# Mutating a minibinder against the 5'-deoxynucleotidase SO_2484

The target was the HD domain of SO_2484, a 5'-deoxynucleotidase from Shewanella oneidensis.

Target sequence: VQEHSLQVAMVAHALVIISNRKFGTTLDAHQATSLAIFHDASEILTGDLPTPVKYFNKEIEAEYKKIEAIAEQRMLDMVPDEFKEDYRSLFISDYADPTYKAIVKSADTLCAY

Its binding site was a largely helical, hydrophobic surface with a few charged residues.

Starting minibinder, 65 residues: MPRRRRRRLSRRSFLSIFLNILQSDEVLEAGAAAEEEAKKKGKTPKEIAKAIVEALAKAAIKLIN

In silico complex, binder last:
Amino acid sequence: VQEHSLQVAMVAHALVIISNRKFGTTLDAHQATSLAIFHDASEILTGDLPTPVKYFNKEIEAEYKKIEAIAEQRMLDMVPDEFKEDYRSLFISDYADPTYKAIVKSADTLCAY
Amino acid sequence: MPRRRRRRLSRRSFLSIFLNILQSDEVLEAGAAAEEEAKKKGKTPKEIAKAIVEALAKAAIKLIN
Repeated sequence: VQEHSLQVAMVAHALVIISNRKFGTTLDAHQATSLAIFHDASEILTGDLPTPVKYFNKEIEAEYKKIEAIAEQRMLDMVPDEFKEDYRSLFISDYADPTYKAIVKSADTLCAY
Repeated sequence: MPRRRRRRLSRRSFLSIFLNILQSDEVLEAGAAAEEEAKKKGKTPKEIAKAIVEALAKAAIKLIN
């Protein structure tokens, strides 16, 4: 998990850098990197299911998403109150910027190959 | 200490390999096509950036395979 998140962070950073330099986008490479580092933090609590099992049917998918949300919130609850807003978008998937979520997802997929 | 050599790269090699792949003409052309398509659909700058990154990643996966 730790080595995977580091690789994902490096690839997400690289994707943003290339996009900004070659296409003139204004993405924040630091935000992509931070999100990638924490994107699987809840996995410590839930364990990860292989993708085919996770999406076996809609009922399993829905229940897994509930479990993920609970684990994400528990991770955030461990953060002292004065810092919770600094970490909310990193731990809670629904609070993360959808653009950066997609970037991290792309990086994660690329790292699997 | 046994090591799994076949699929794991050093961090320096890992970064260098991906930066080179992401700068290849094929990958950059895929990004350009996604940019054009998103602009034609009237997407916001942020949505265009998302489309570009997703296309870069997909094209890179094809080159690795």

All structures and effects on binding described here were computed, not measured. Each mutant was made from the best design so far and was discarded unless it improved on it. Target residues are always labelled as such; all others belong to the binder.

## E35→Y, A49→L and A57→L

In helix 2, E35 grazed target F23. In helix 3, A49 lay against target T25 and L27, and A57 against target L15 and S106. For predicted binding, these mutations were very harmful. No reliable pose emerged, perhaps because the alanine sites lacked room for leucine.

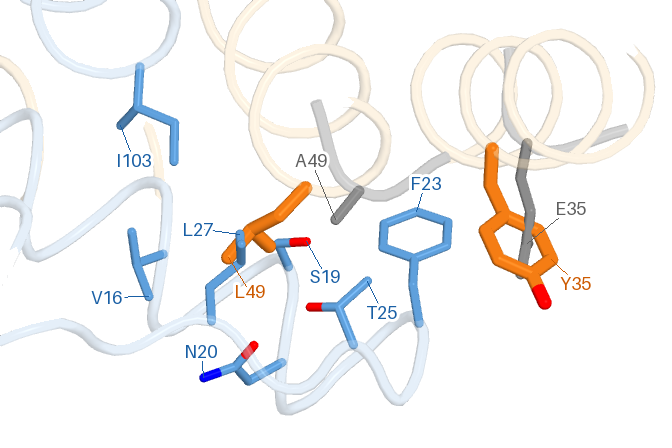
A49→L and E35→Y overlaid on the earlier pose, with old side chains gray, new ones orange, and target residues including F23, T25 and L27 blue. Here and below, any dashes link polar atoms that lie close in one sampled model; the discussion ignores those that don't recur across predictions.

## Q23→F and I52→N

Q23, in helix 1, touched target I18, while I52, in helix 3, met target F23. With both mutations, the modelled binder appeared to bind far less tightly. The new phenylalanine still met target I18, and N52 kept its contact while hydrogen bonding to target S19. That bond may not have repaid the cost of burying a polar amide.

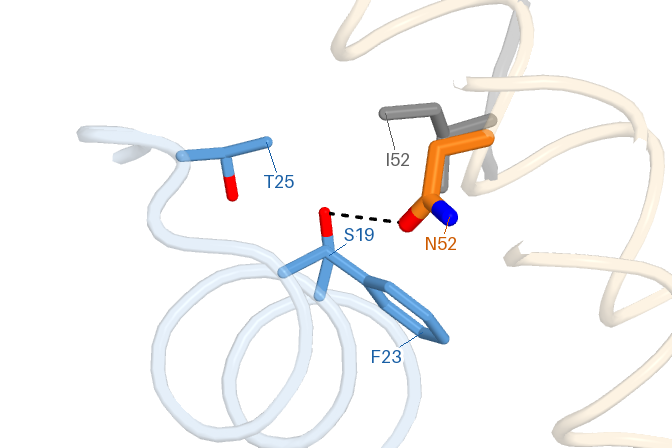
I52→N beside target S19, F23 and T25.

## R8→A, I52→L and A57→M

R8, in helix 1, brushed target E3; I52 rested on target F23, and A57 on target L15 and S106. Next to the starting design, this mutant was predicted to bind much worse. Its placement was uncertain, with crowding by the long methionine one possible cause.

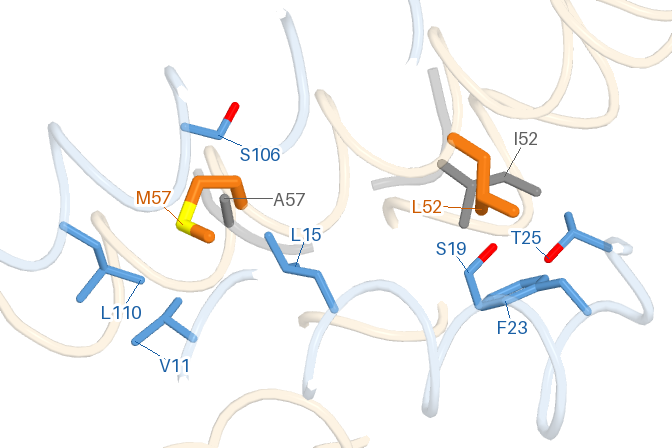
A57→M and I52→L near target L15, F23 and S106.

## F18→V and L56→I

F18, in helix 1, covered target V11 and L110, and L56, in helix 3, contacted target S19 and F23. When assessed computationally, the mutant performed much like the starting design. V18 retained only target V11, while I56 shifted to target L15 and I18. Staying hydrophobic may have sufficed, or opposing effects may have cancelled.

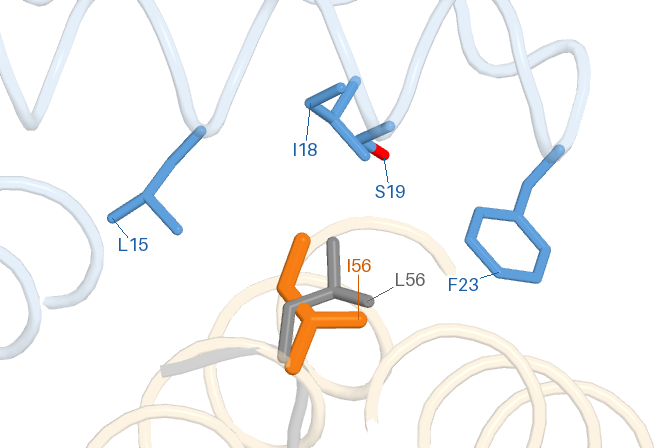
L56→I among target L15, I18, S19 and F23.

## R8→N, Q23→L and K46→S

R8 skimmed target E3, and Q23 met target I18. K46, in helix 3, formed a salt bridge with target D97 and touched target T99. For predicted binding, the mutations were essentially inconsequential. L23 kept its contact, N8 had no stable partner, and S46 lost the salt bridge, suggesting that it was dispensable in this combination.

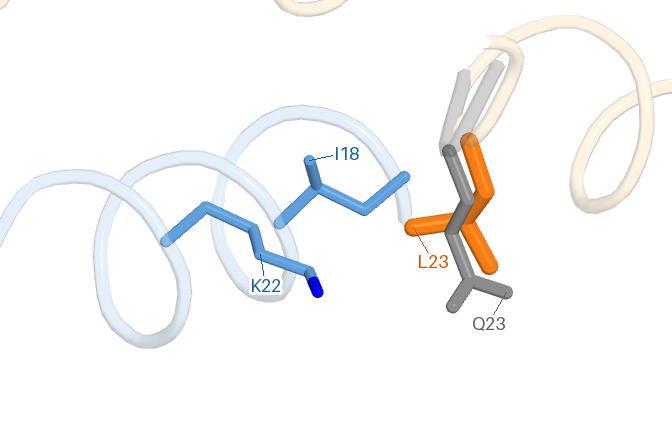
Q23→L beside target I18 and K22.

## F14→R and N65→Q

F14, in helix 1, lay across target Q7, M10 and V11, and the terminal N65 touched target Y113. With these mutations, the modelled binder appeared to bind more tightly, and it became the best design so far. R14 hydrogen bonded to the backbone of target C111 and Y113, while Q65 added a hydrogen bond to target Y113. Arginine's reach and hydrogen bond donors probably suited exposed backbone oxygens, although neither mutation was tested alone.

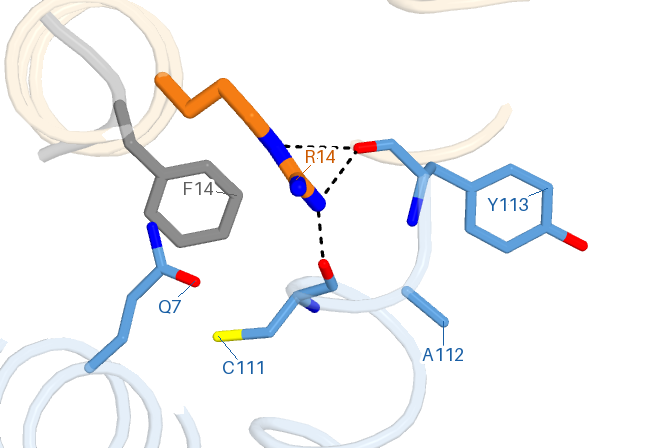
F14→R near target C111 and Y113, with the old binder overlaid on the new pose.

## R14→F and E35→A

R14 bonded to the backbone of target C111 and Y113, whereas E35 scarcely reached target F23. Next to the best design so far, this mutant was predicted to bind worse. F14 returned to target Q7, M10 and V11, and A35 made no lasting contact. Losing the backbone bonds seemed the likelier cause.

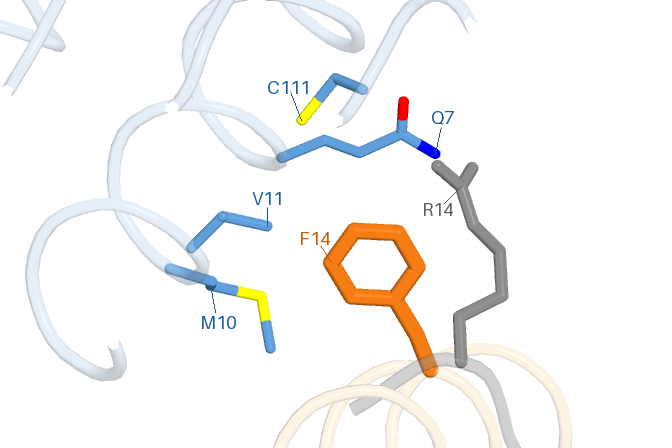
R14→F near target Q7, M10 and V11, with the old binder overlaid on the new pose.

## R14→F and E35→R

Again, R14 held the target backbone and E35 grazed target F23. On computational assessment, the mutant underperformed the best design so far. R35 settled against target F23, but F14 once more traded hydrogen bonds for packing. Two setbacks with different residues at position 35 pointed toward the shared loss of R14.

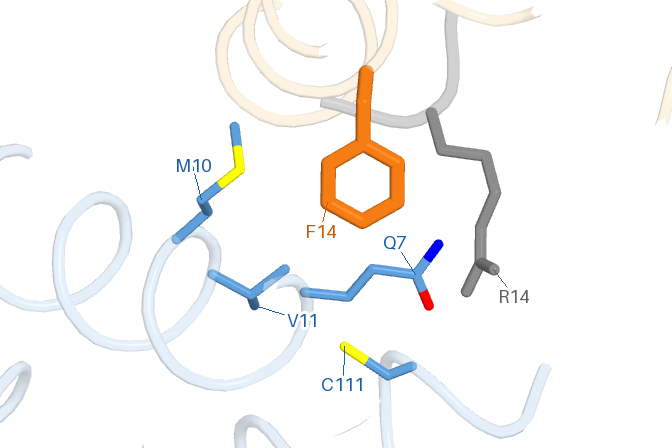
R14→F near target M10, V11 and C111, with the old binder overlaid on the new pose.

## K46→E and A60→M

K46 paired with target D97 and touched target T99; A60, in helix 3, met target L110. For predicted binding, the pair was harmful. M60 kept its contact, but E46 put a negative charge near target D97. Repulsion may have cost more than simply removing a salt bridge, though methionine's bulk could also have contributed.

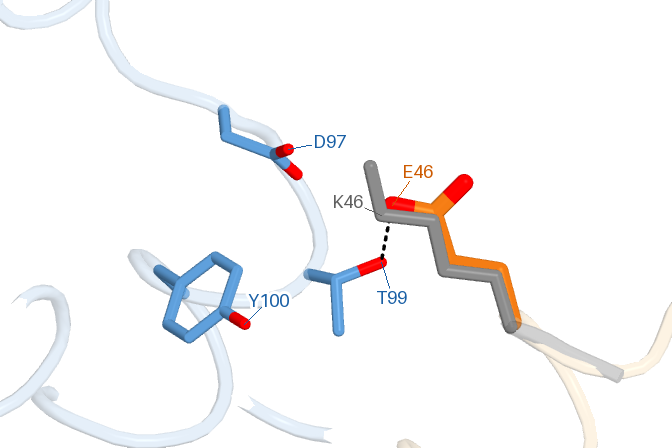
K46→E beside target D97, T99 and Y100.

## E35→M, I52→K and I61→L

I52 and, marginally, E35 touched target F23, while I61, in helix 3, nestled among target T109, L110 and Y113. With these mutations, the binder was expected to bind far less tightly. No dependable pose was found. A charge at the hydrophobic position 52 was one plausible culprit.

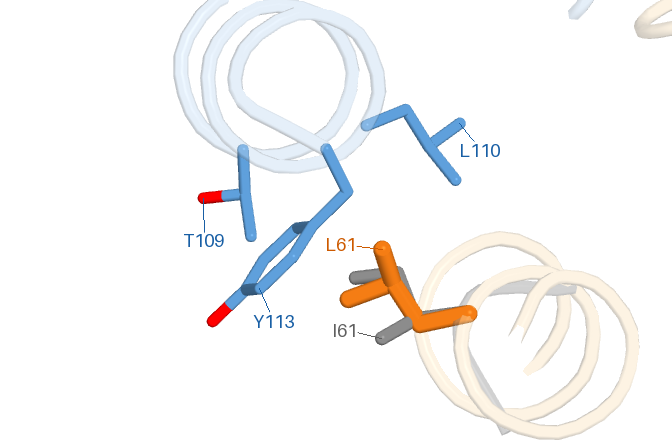
I61→L near target T109, L110 and Y113.

## R14→L, L15→M and I52→Y

R14 bonded to the target backbone, its neighbour L15 touched target M10, and I52 met target F23. Next to the best design so far, the mutant's predicted binding was much worse. It could not be placed reliably. Leucine lacks arginine's side-chain donors, and tyrosine may have been too large for position 52.

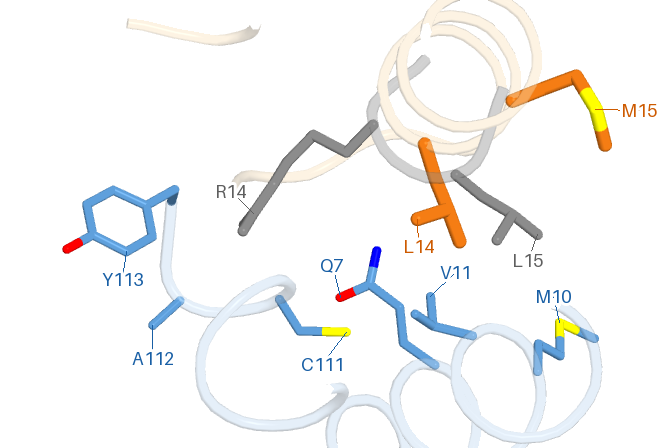
R14→L and L15→M overlaid on the earlier pose, near target M10, C111 and Y113.

## A49→R and A60→I

A49 sat against target T25 and L27, and A60 against target L110. Assessed in the model, this mutant fell far short of the best design so far. Its pose was unresolved, possibly because one or both larger side chains held helix 3 away from the target.

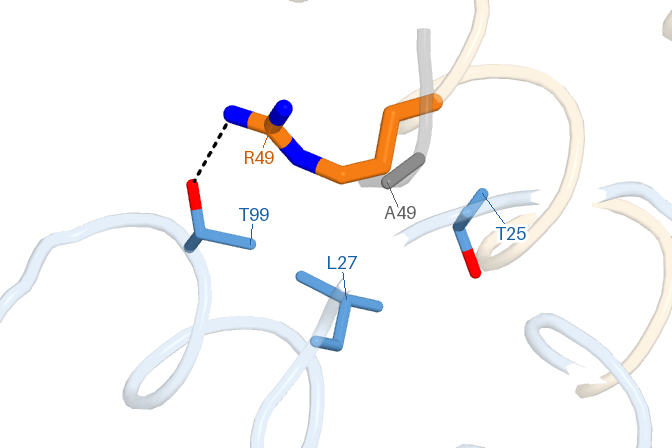
A49→R near target T25, L27 and T99.

## F18→R, A33→K and E36→D

F18 contacted target V11, L110 and C111, while A33 and E36, in helix 2, had no consistent target partner. For predicted binding, the mutations were beneficial, and all three were carried forward. R18 lay against target L110 and C111 and hydrogen bonded to the backbone of both. K33 and D36 stayed out of contact, making arginine's mix of packing and bonding the likeliest explanation, though it was not isolated.

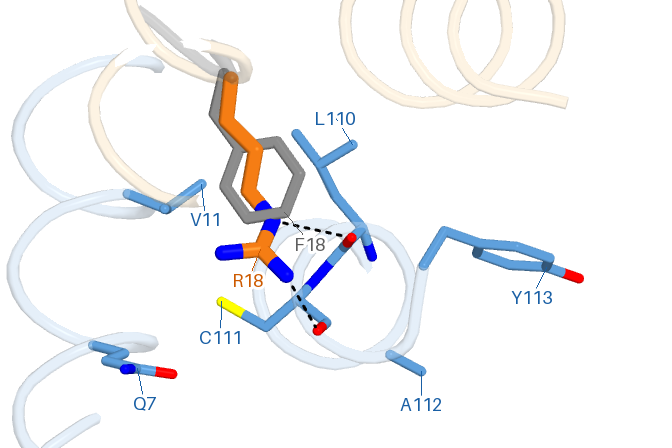
F18→R beside target V11, L110 and C111.

## L19→E and L56→K

L19, in helix 1, lightly touched target A14, and L56 leaned on target F23. With both leucines replaced, the modelled binder appeared to bind far less tightly. No trustworthy pose emerged, probably because charged groups are costly to bury against a hydrophobic surface.

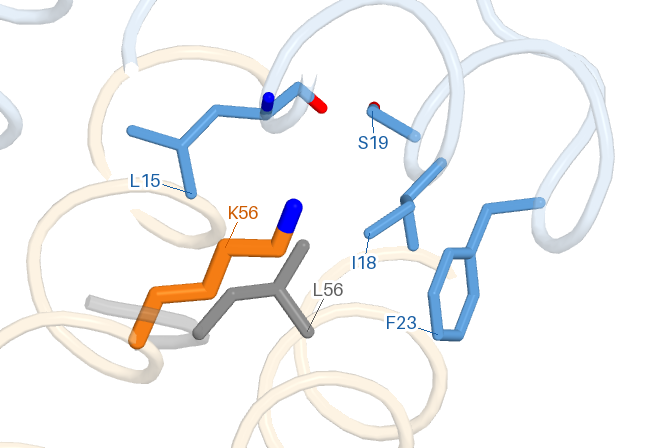
L56→K overlaid on the earlier pose, near target L15, I18 and F23.

## S16→L and E35→R

S16, in helix 1, had no regular target contact, and E35 just reached target F23. Next to the best design so far, this mutant was predicted to bind about equally well. L16 found no partner, and the closer contact of R35 with target F23 apparently added little.

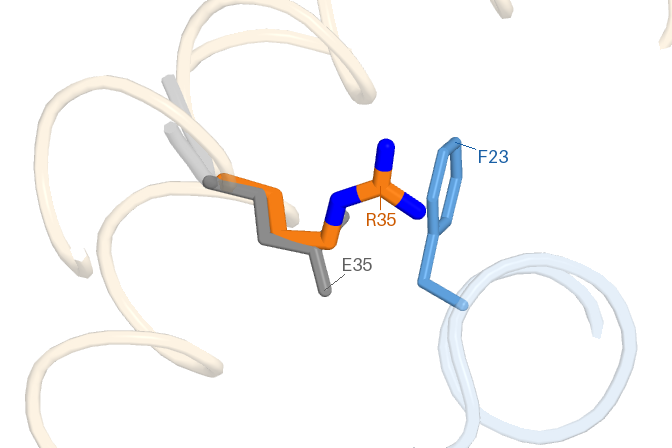
E35→R beside target F23.

## L15→A and L22→V

In helix 1, L15 touched target M10, and L22 spanned target L15 and L110. On computational assessment, the mutant underperformed the best design so far. A15 hardly reached target M10, and V22 exchanged target L110 for target I18. The shorter side chains probably filled the interface less completely.

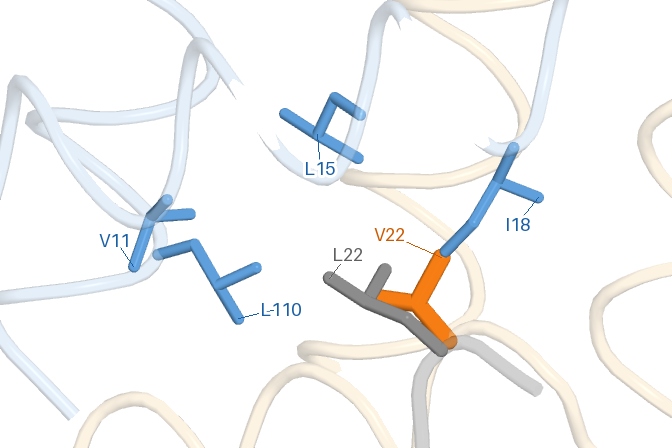
L22→V among target L15, I18 and L110.

## G31→V, K50→I and Q65→F

G31, in helix 2, brushed target F23; K50, in helix 3, met target A102; and Q65 touched target Y113. For predicted binding, this set was very harmful. All three replacements kept those partners, and I50 added target T99. Elsewhere, K46 lost its salt bridge and L56 left target F23, but the contacts did not clearly explain so large a drop.

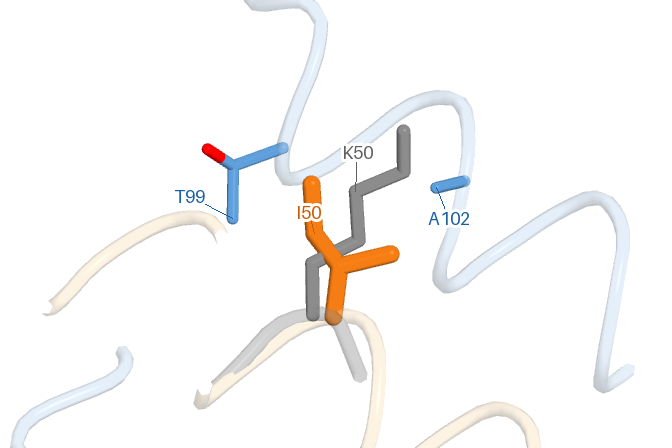
K50→I beside target T99 and A102.

## L28→W and I61→L

L28, in helix 2, rested on target K22 and F23, and I61 on target T109, L110 and Y113. With these mutations, the binder was expected to bind less tightly. W28 lost target F23 and L61 lost target T109, suggesting that shape mattered as well as hydrophobicity.

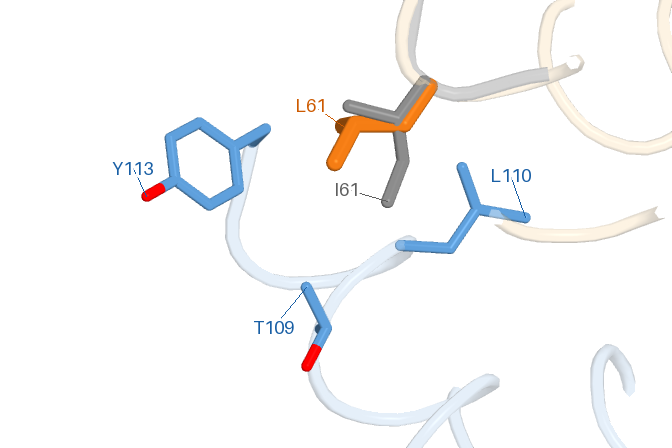
I61→L beside target T109, L110 and Y113.

## R11→K, E54→M and A57→L

R11, in helix 1, formed a salt bridge with target E3. In helix 3, E54 skimmed target A102 and S106, and A57 sat on target S106. Next to the best design so far, this mutant was predicted to bind much worse. K11 kept the bridge, and M54 remained peripheral. L57 extended to target T109 and L110, both of which I61 lost, so the leucine may have displaced its neighbour.

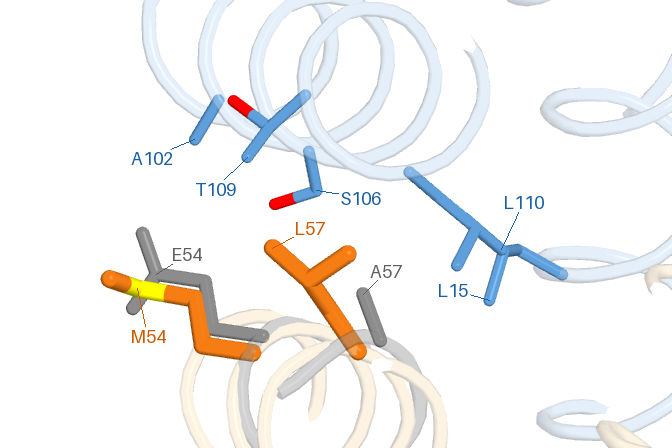
A57→L and E54→M near target S106, T109 and L110.

## The final design

The best design overall carried F14→R, F18→R, A33→K, E36→D and N65→Q. It was predicted to bind far better than the starting design, with a confidently modelled interface.

Final sequence: MPRRRRRRLSRRSRLSIRLNILQSDEVLEAGAKAEDEAKKKGKTPKEIAKAIVEALAKAAIKLIQ

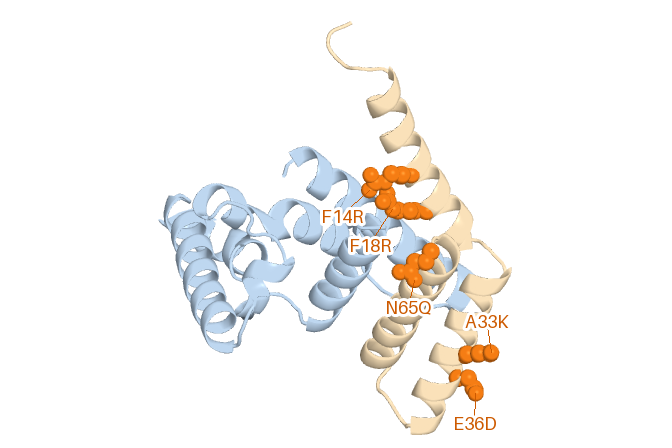
The final complex, with the target pale blue, the binder pale orange and the mutated side chains as orange spheres.

## What this target wants from a binder

The predictions favored a hydrophobic core: L15 on target M10, L22 and V53 around target L15, L28, I52 and L56 around target F23, and I61 against target T109, L110 and Y113. Small residues appeared best at positions 49, 57 and 60, since every mutant enlarging one fared worse, though always alongside other mutations.

Near target L110 to Y113, the models favored long hydrogen bond donors. R14 with Q65, and later R18, accompanied the gains, although of these only R18 retained steady hydrogen bonds to the target in the final model. R7 and R11 paired with target E3, and K46 with target D97, a bridge that seemed expendable.

The predictions argued against polar or charged residues at positions 52 and 56, a negative charge facing target D97, and shortening L15 and L22 together.